# Mutating an antibody Fv against a DUF2934 domain-containing protein

The target, a DUF2934 domain-containing protein from Alphaproteobacteria: MSKVIEDAKQALAHLKAGGYSLGAEWEHAHALCQDHEGEQIHDRIHALCHRIEGDIGNAAYWDRRGNQRSPEIPFEEEAALLEAQL

The starting Fv, numbered sequentially along each chain: VH: EVKLEESGAELVRPGASVTLSCAASGYTFTDATIHWVKQPPVGGLEWIGTLYPDIDYTAYNQNFKGRATLTADKSSSTAYMELRSLTSEDSAVYYCTRHNPRHRSRGSVNGLDYWGQGTSVTVSS VL: DIQMTQSPSSLSASLGGKVTITCQSSQDVGRLLGWYQHKPGKGPRLLIHYISTLAPDIPSRFSGSGSGRDYSFSISNLEPEDTATYYCLQKTLFPLTFGAGTKLELK

Modelled complex:
């Protein structure tokens, strides 16, 4: 499994473990996405991190970089769709 | 060092248009977003809009929608703001400023971390 | 739009003293609140982001706090260079909105 894919799975796992809220798990997920900026799946997870934070400007930036429209669904559902792409 | 160098002062007539420039250096231009902020002679700071140079995305304050246009030239690392249909209410200092969503190093700021020196626009009849 | 109500609009203080400036937002802005210093002839300067985190190279005599809708900013050990206008800014929603500003003058 590539490091890109492994780290994306870990980032999503961290978000789930943190209950899709700010905290230590969120910080770990966010840091993993920062290590892989430009990889589409990480940019999409990065956008989810900022939606959880409520930072609409940054979320929109990473949605555009990740070649997606801003999802308007629950965070857990968004995370599941992203995991299915791995 | 990050620098945002704005164009020089403008004296214009009502009804005209003006284009202000913001030349960026010291970072990769497409890594960050550019925001424009108005400071009228009386009152505080008002956000005009933002441009994401890497994807040509813009968002505007409703107060300026239809009169302001934000663009960028990636080859010269320069952002532009055009203001049209100027009135005396547009007389102000206009700042460009950046936000870096990429956070290339851990612990980077989540704010408008570098600002230009401002461009004074005077609209007089 | 999120309104930021900043007070006071102006204040005077003595060198070596302490001042506190407040902002109240019309809705919860989470941690997406910052404080900026603005001096004539210059662009604003980021002092604090994430409510209480100092920007790089900002001295610790600047501080911020708050939660919910109520935020505070303080400067201790006031120096002549602190004469400026100070603004809060929320960046949770577009349009980004500033407080009206607080003009600080040193006696």
């Amino acid at each position: 499994m590539s490091k890109v894919i492994e780290d994306a799975k870990q980032a999503l796992a961290h978000l789930k473990a943190g209950g899709y809220s700010l905290g230590a798990e969120w910080e770990h997920a966010h840091a993993l996405c920062q290590d892989h900026e430009g990889e589409q799946i990480h940019d999409r997870i990065h956008a989810l991190c900022h939606r959880i934070e409520g930072d609409i400007g940054n979320a929109a930036y990473w949605d555009r970089r990740g070649n997606q429209r801003s999802p308007e669904i629950p965070f857990e559902e968004e995370a599941a769709l992203l995991e299915a792409q791995l | 060092e990050v620098k945002l160098e704005e164009s020089g002062a403008e004296l214009v007539r009502p009804g005209a248009s003006v284009t202000l420039s913001c030349a960026a250096s010291g970072y990769t231009f497409t890594d960050a977003t550019i925001h424009w902020v108005k400071q009228p002679p009386v009152g505080g700071l008002e956000w005009i809009g933002t441009l994401y140079p890497d994807i040509d995305y813009t968002a505007y304050n409703q107060n300026f929608k239809g009169r302001a246009t934000l663009t960028a030239d990636k080859s010269s690392s320069t952002a532009y703001m055009e203001l049209r249909s100027l009135t005396s209410e547009d007389s102000a200092v206009y700042y460009c400023t950046r936000h870096n969503p990429r956070h290339r190093s851990r612990g980077s700021v989540n704010g408008l971390d570098y600002w230009g020196q401002g461009t004074s626009v005077t609209v007089s009849s | 739009d999120i309104q930021m109500t900043q007070s006071p609009s102006s204040l005077s203080a003595s060198l070596g003293g302490k001042v506190t400036i407040t902002c109240q937002s019309s809705q919860d802005v989470g941690r997406l609140l910052g404080w900026y210093q603005h001096k004539p002839g210059k662009g604003p300067r980021l002092l604090i982001h994430y409510i209480s985190t100092l920007a790089p190279d900002i001295p610790s005599r600047f501080s911020g706090s708050g939660s919910g809708r109520d935020y505070s900013f303080s400067i201790s050990n006031l120096e002549p260079e602190d004469t400026a206008t100070y603004y809060c800014l929320q960046k949770t929603l577009f349009p980004l909105t500033f407080g009206a500003g607080t003009k600080l003058e040193l006696k």

All structures and binding outcomes here are predictions from modelling, not measurements.

## The heavy-chain loops and their VL neighbours

The first variant combined VH Tyr52 to Trp, VH Pro101 to Lys and VL Leu32 to Phe. VH Tyr52 had hydrogen-bonded to the target's Gly57 backbone and rested against Ala60 and Tyr61 (residues without VH or VL are the target's). VH Pro101 had contacted Tyr61 and Trp62, and VL Leu32 had met Glu53 and Asp55. The predicted interface was far less stable than with the starting template. No reliable binding mode emerged. All three replacements were bulkier, so crowding was a plausible cause.

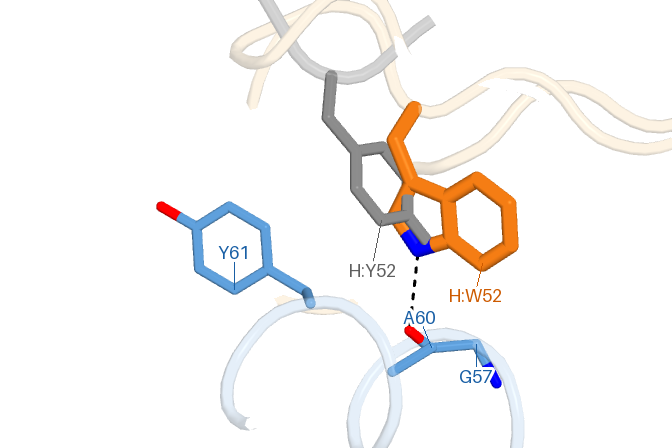
VH Tyr52 to Trp near Gly57, Ala60 and Tyr61, with the old side chain gray, the new one orange and target residues blue. In every panel, a dashed line is a polar contact in that particular model; only those that persist from model to model count as bonds in the text.

Next came VH Ile55 to Thr, VH His99 to Thr and VL Leu93 to Ile. The originals had lain against Arg64 and Arg65, hydrogen-bonded to Asn58, and touched Ile56, respectively. This variant lost much of its predicted affinity. Its placement was also too uncertain to single out a cause.

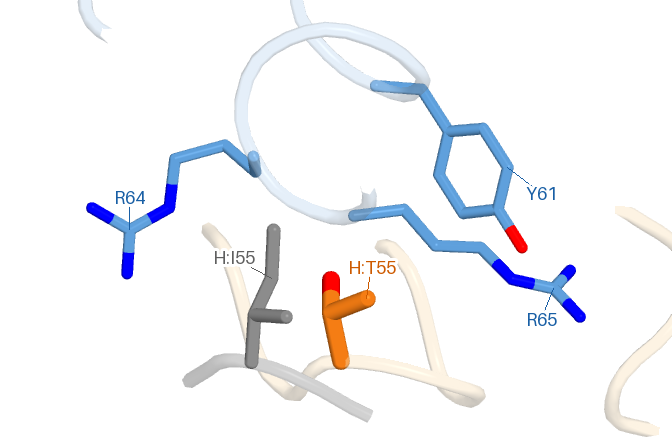
VH Ile55 to Thr beside Tyr61, Arg64 and Arg65.

VH Arg102 to Asp replaced a residue that touched Glu37 and Trp62 and hydrogen-bonded to Tyr61, but sat near the like-charged Arg65. Once it was made, the modelled grip was looser than the template's. The aspartate hydrogen-bonded to His30, Gln34 and His50, while VH Asp54 lost its bond to Tyr61 and VH His99 its bond to Asn58. In this background, such losses may have outweighed the gains.

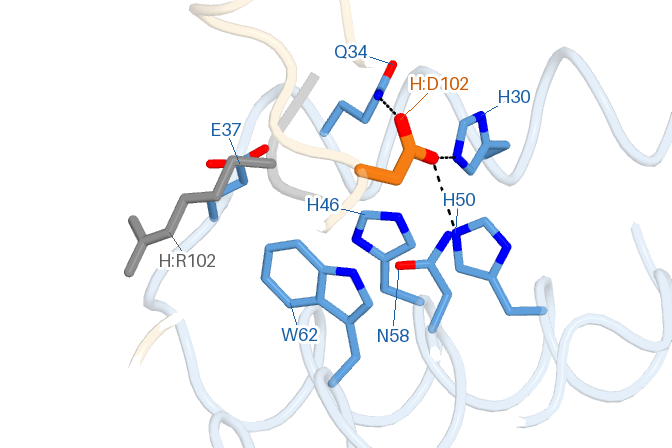
VH Arg102 to Asp among His30, Gln34, Glu37, His46, His50 and Trp62.

## Around the target's Ile56 to Arg64

VH Tyr52 to Phe removed the hydroxyl from the ring beside Gly57, and was paired with VL Leu96 to Phe, at a position with no steady contact. Together they were predicted to be highly beneficial, and this became the template. VH Phe52 gave up the Gly57 hydrogen bond but stayed against Ala60 and Tyr61. VL Phe96 grazed Ile56, which VL Phe94 now also contacted. Better nonpolar cover of this patch may have helped, though neither mutation was tested alone.

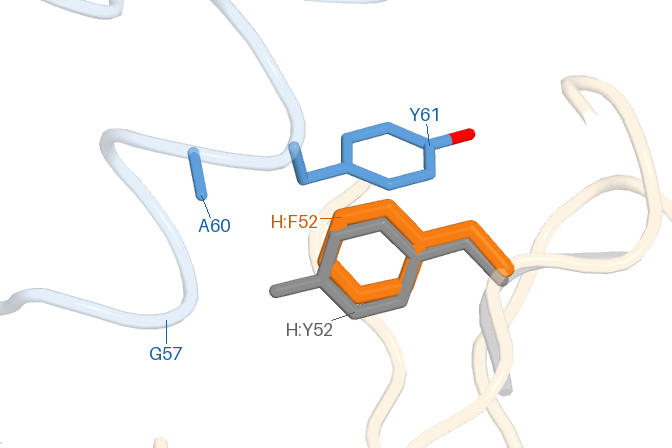
VH Tyr52 to Phe with Gly57, Ala60 and Tyr61.

The following variant carried VH Tyr57 to Phe, VL Leu32 to Gly and VL Leu93 to Val. VH Tyr57 had leaned on Ala60 and Arg64, VL Leu32 had covered Glu53 through Asp55, and VL Leu93 had brushed Ile56. With these introduced, the model showed looser binding. VH Phe57 kept only Arg64, VL Val93 still brushed Ile56, and VL Gly32 scarcely reached the target. Removing the side chain there probably cost useful packing.

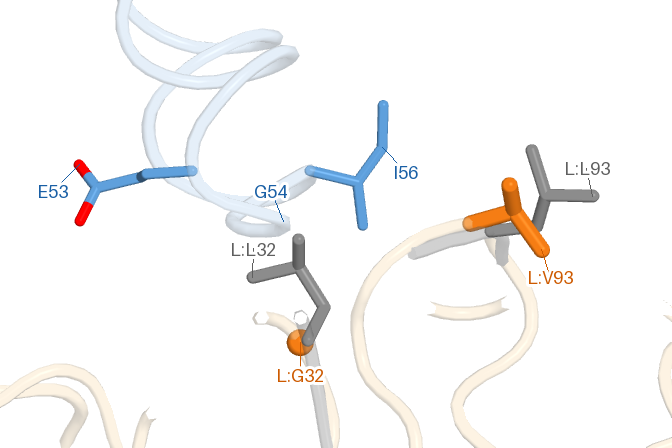
VL Leu32 to Gly and VL Leu93 to Val near Glu53, Gly54 and Ile56, with the old binder overlaid on the new pose.

VH Tyr57 to His changed only the ring lying against Ala60 and Arg64. The computed interface was much less stable. Histidine kept Arg64, but the binder shifted, and VH Phe52 came off Ala60 while VH Thr33 and VH Pro101 left Tyr61. Histidine may have given up tyrosine's packing without offering arginine a complementary charge.

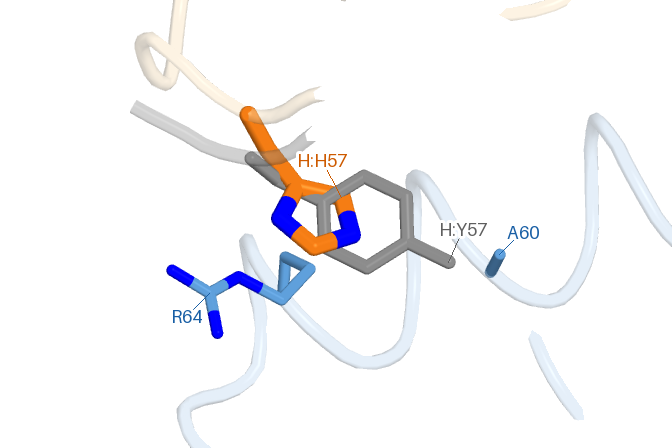
VH Tyr57 to His beside Ala60 and Arg64.

Three rings were then swapped through VH Phe52 to Ile, VL Tyr50 to Val and VL Phe94 to Ile. They had contacted Ala60 and Tyr61, Glu53, and Ile56 and Gly57, respectively. Predicted affinity fell sharply. VH Ile52 made only glancing contacts, VL Val50 had no steady partner, and VL Ile94 kept just Ile56. VL Thr92 also lost both hydrogen bonds to the target backbone. The branched side chains seemingly lacked the rings' reach.

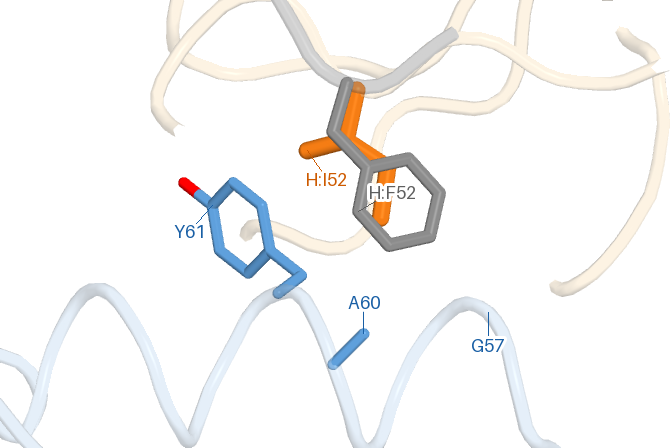
VH Phe52 to Ile near Gly57, Ala60 and Tyr61, with the old binder overlaid on the new pose.

## The light chain and the Glu53 to Ile56 stretch

VL Leu32 to Phe returned on its own, replacing the leucine over Glu53, Gly54 and Asp55. The binder was predicted to hold the target far more loosely than the template did. No dependable pose was found, suggesting that the ring was too large for this spot. It might also have been enough to account for the first variant's result.

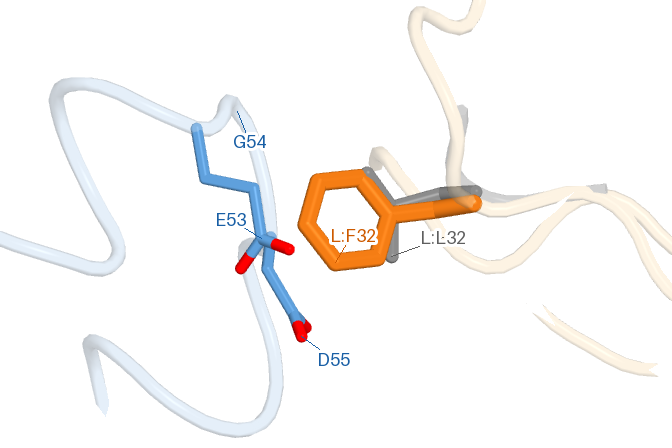
VL Leu32 to Phe overlaid on the template's pose, beside Glu53, Gly54 and Asp55.

Another variant joined VH His103 to Asn, VL Arg31 to Ile and VL Thr92 to Phe. VH His103 had made a backbone hydrogen bond with Glu37, VL Arg31 had formed salt bridges with Glu27 and Glu53, and VL Thr92 had hydrogen-bonded to the Gly54 and Ile56 backbone. The set was predicted to be strongly detrimental. VH Asn103 hardly engaged, VL Ile31 retained only packing against Leu22, and VL Phe92 merely rested on Gly54. Nonpolar contact was probably a poor substitute for those polar pairings.

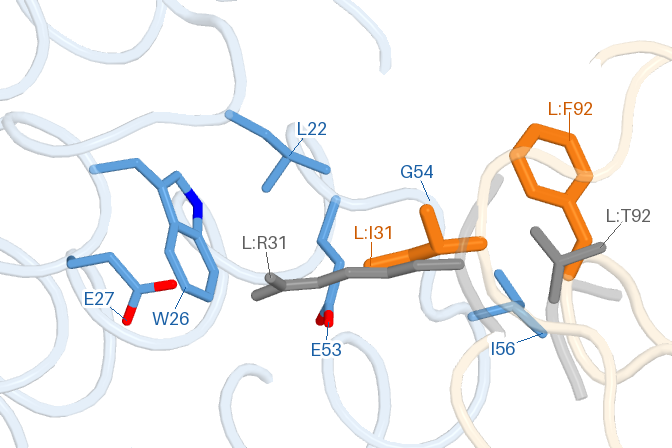
VL Arg31 to Ile and VL Thr92 to Phe around Leu22, Glu27, Glu53, Gly54 and Ile56.

VH Asp54 to Asn neutralized the salt-bridge partner of Arg65, while VL Leu93 to Phe enlarged a residue just touching Ile56. With both introduced, predicted binding was looser. Each new side chain only skimmed its neighbour, and VL Thr92 lost its two hydrogen bonds. Either the missing charge or a disturbed VL loop could have been responsible.

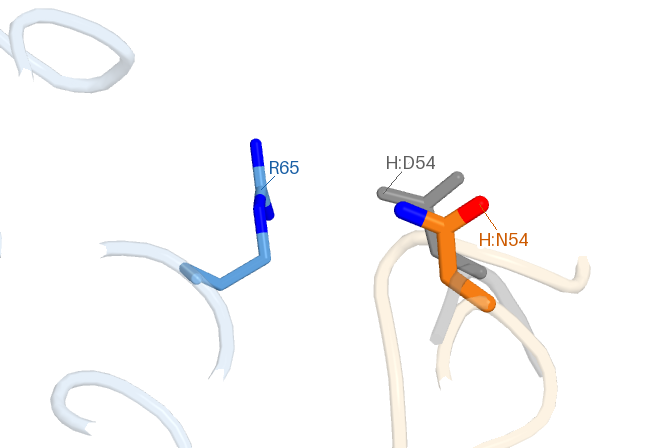
VH Asp54 to Asn beside Arg65.

VL Lys91 to Arg kept the positive charge of a residue salt-bridged to Asp55. The modelled interface was more stable, making this the new template. Surprisingly, the arginine touched Gly54, Asp55 and Ile56 only lightly, without the bridge. However, VH His99 regained its Asn58 hydrogen bond and VH Ile55 reached Tyr61, so the benefit may have been indirect.

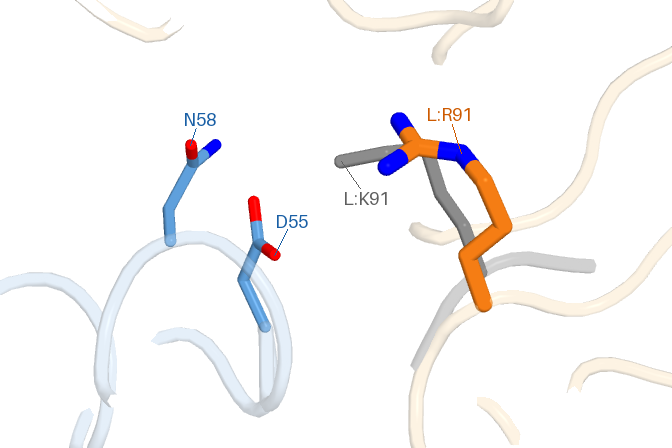
VL Lys91 to Arg near Asp55 and Asn58.

VH Asp54 to Glu was tried with VL Arg31 to Gln. The aspartate had bonded to Tyr61 and Arg65, and the arginine had bridged Glu27 and Glu53. This variant lost a great deal of predicted affinity. VH Glu54 preserved the charge but hardly touched either partner, and VL Gln31 only brushed Leu22. Both substitutions at VL 31 had now removed its salt bridges, hinting that the charge mattered, although neither was isolated.

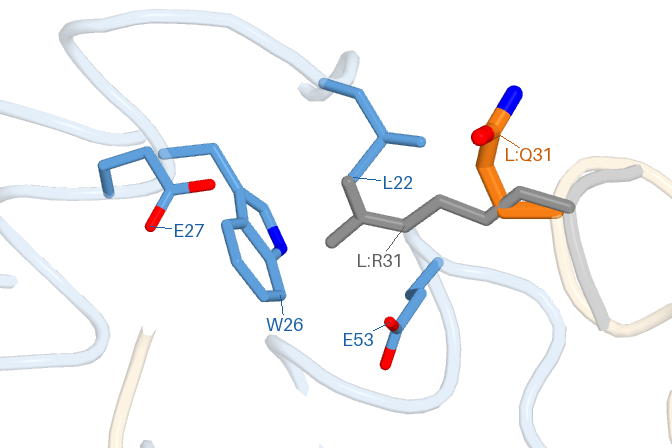
VL Arg31 to Gln with Leu22, Trp26, Glu27 and Glu53.

VL Tyr50 to Gln replaced a ring that both lay against Glu53 and hydrogen-bonded to it. The expected grip was far looser than the template's. Glutamine scarcely reached Glu53, and VH contacts with Asn58, Tyr61 and Arg65 also fell away. Since valine had lost this contact too, tyrosine's length and rigidity probably mattered more than polarity alone.

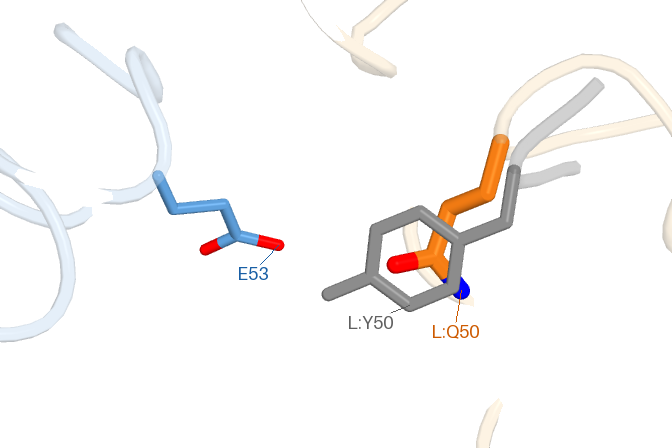
VL Tyr50 to Gln beside Glu53.

## CDR-H3 and the target's helices

VH Tyr57 to Asp, VH Arg102 to Asp and VL Leu32 to Ile were then combined. VH Tyr57 had rested on Ala60 and Arg64, VH Arg102 had engaged Glu37, Tyr61 and Trp62 while near Arg65, and VL Leu32 had covered Glu53 through Asp55. The combination was predicted to be beneficial and became the template.

VH Asp57 formed salt bridges with Arg64 and Arg69, although VH Asp54 lost its bridge to Arg65. VH Asp102 hydrogen-bonded to His30, His46, His50 and Trp62, and through backbone bonds to Gln34 and Asn58. VL Ile32 kept Glu53 and Asp55. Carboxylates suit both arginines and hydrogen-bond donors, which plausibly explained the gain. Yet VH Asp102 alone had lowered predicted binding earlier, so any benefit from it appeared to depend on the other mutations.

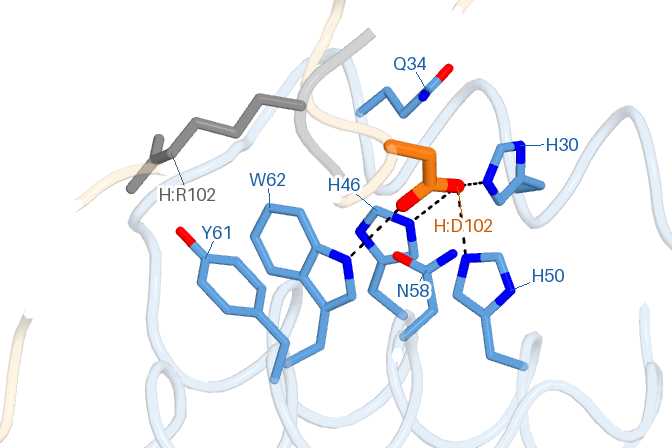
VH Arg102 to Asp among His30, Gln34, His46, His50, Asn58, Tyr61 and Trp62.

VH His99 to Asn, VH His103 to Phe and VL Thr92 to Ile followed. VH His99 had grazed Asn58, VH His103 had hydrogen-bonded to Gln34, Glu37 and Tyr61, and VL Thr92 had bonded to the Gly54 backbone. With these introduced, computed binding was much looser. VH Asn99 remained marginal, while VH Phe103 and VL Ile92 packed without hydrogen bonding. VH Asp102 also lost its bond to Trp62. Similar shapes apparently could not replace the polar atoms.

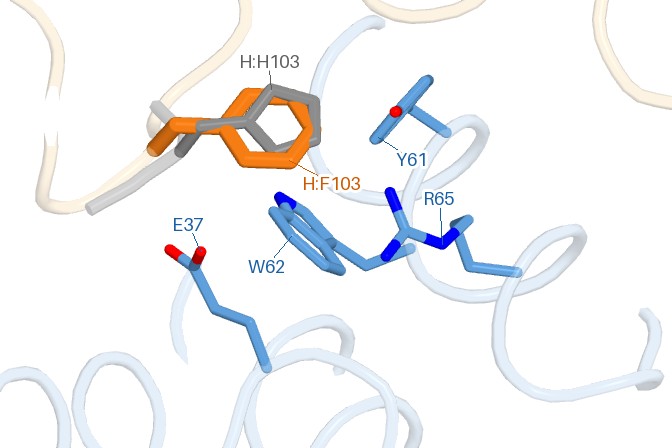
VH His103 to Phe among Glu37, Tyr61, Trp62 and Arg65.

## What this target wants

The best design carried VH Phe52, Asp57 and Asp102 with VL Ile32, Arg91 and Phe96, and was predicted to bind far better than the start: VH: EVKLEESGAELVRPGASVTLSCAASGYTFTDATIHWVKQPPVGGLEWIGTLFPDIDDTAYNQNFKGRATLTADKSSSTAYMELRSLTSEDSAVYYCTRHNPDHRSRGSVNGLDYWGQGTSVTVSS VL: DIQMTQSPSSLSASLGGKVTITCQSSQDVGRILGWYQHKPGKGPRLLIHYISTLAPDIPSRFSGSGSGRDYSFSISNLEPEDTATYYCLQRTLFPFTFGAGTKLELK

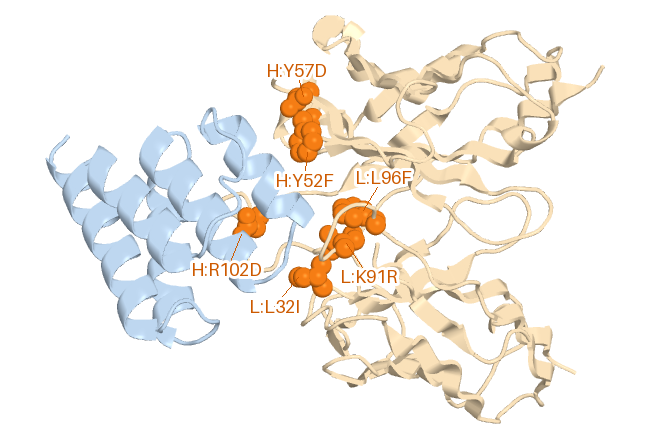
The final complex, with the target pale blue, the binder pale orange and side chains that differ from the start as orange spheres.

The predictions favored phenylalanines at VH 52, VL 94 and VL 96 over Ile56, Ala60 and Tyr61. They favored matched charges, with VH Asp57 facing Arg64 and Arg69 and VL Arg31 facing Glu53. Hydrogen bonding came from VH Asp102 among the target's histidines, VH His103 at Glu37 and Tyr61, and VL Thr92 at Gly54. VL 32 suited a medium aliphatic side chain. VL Arg91 and VL Tyr50 were also preferred, despite making no firm contact in the final model.

The clearest things to avoid were Phe at VL 32, Gln at VL 50 and His at VH 57, each strongly disfavored alone. Removing the charge at VL 31 or the hydroxyl at VL 92 also looked costly, though that evidence came only from combined mutations.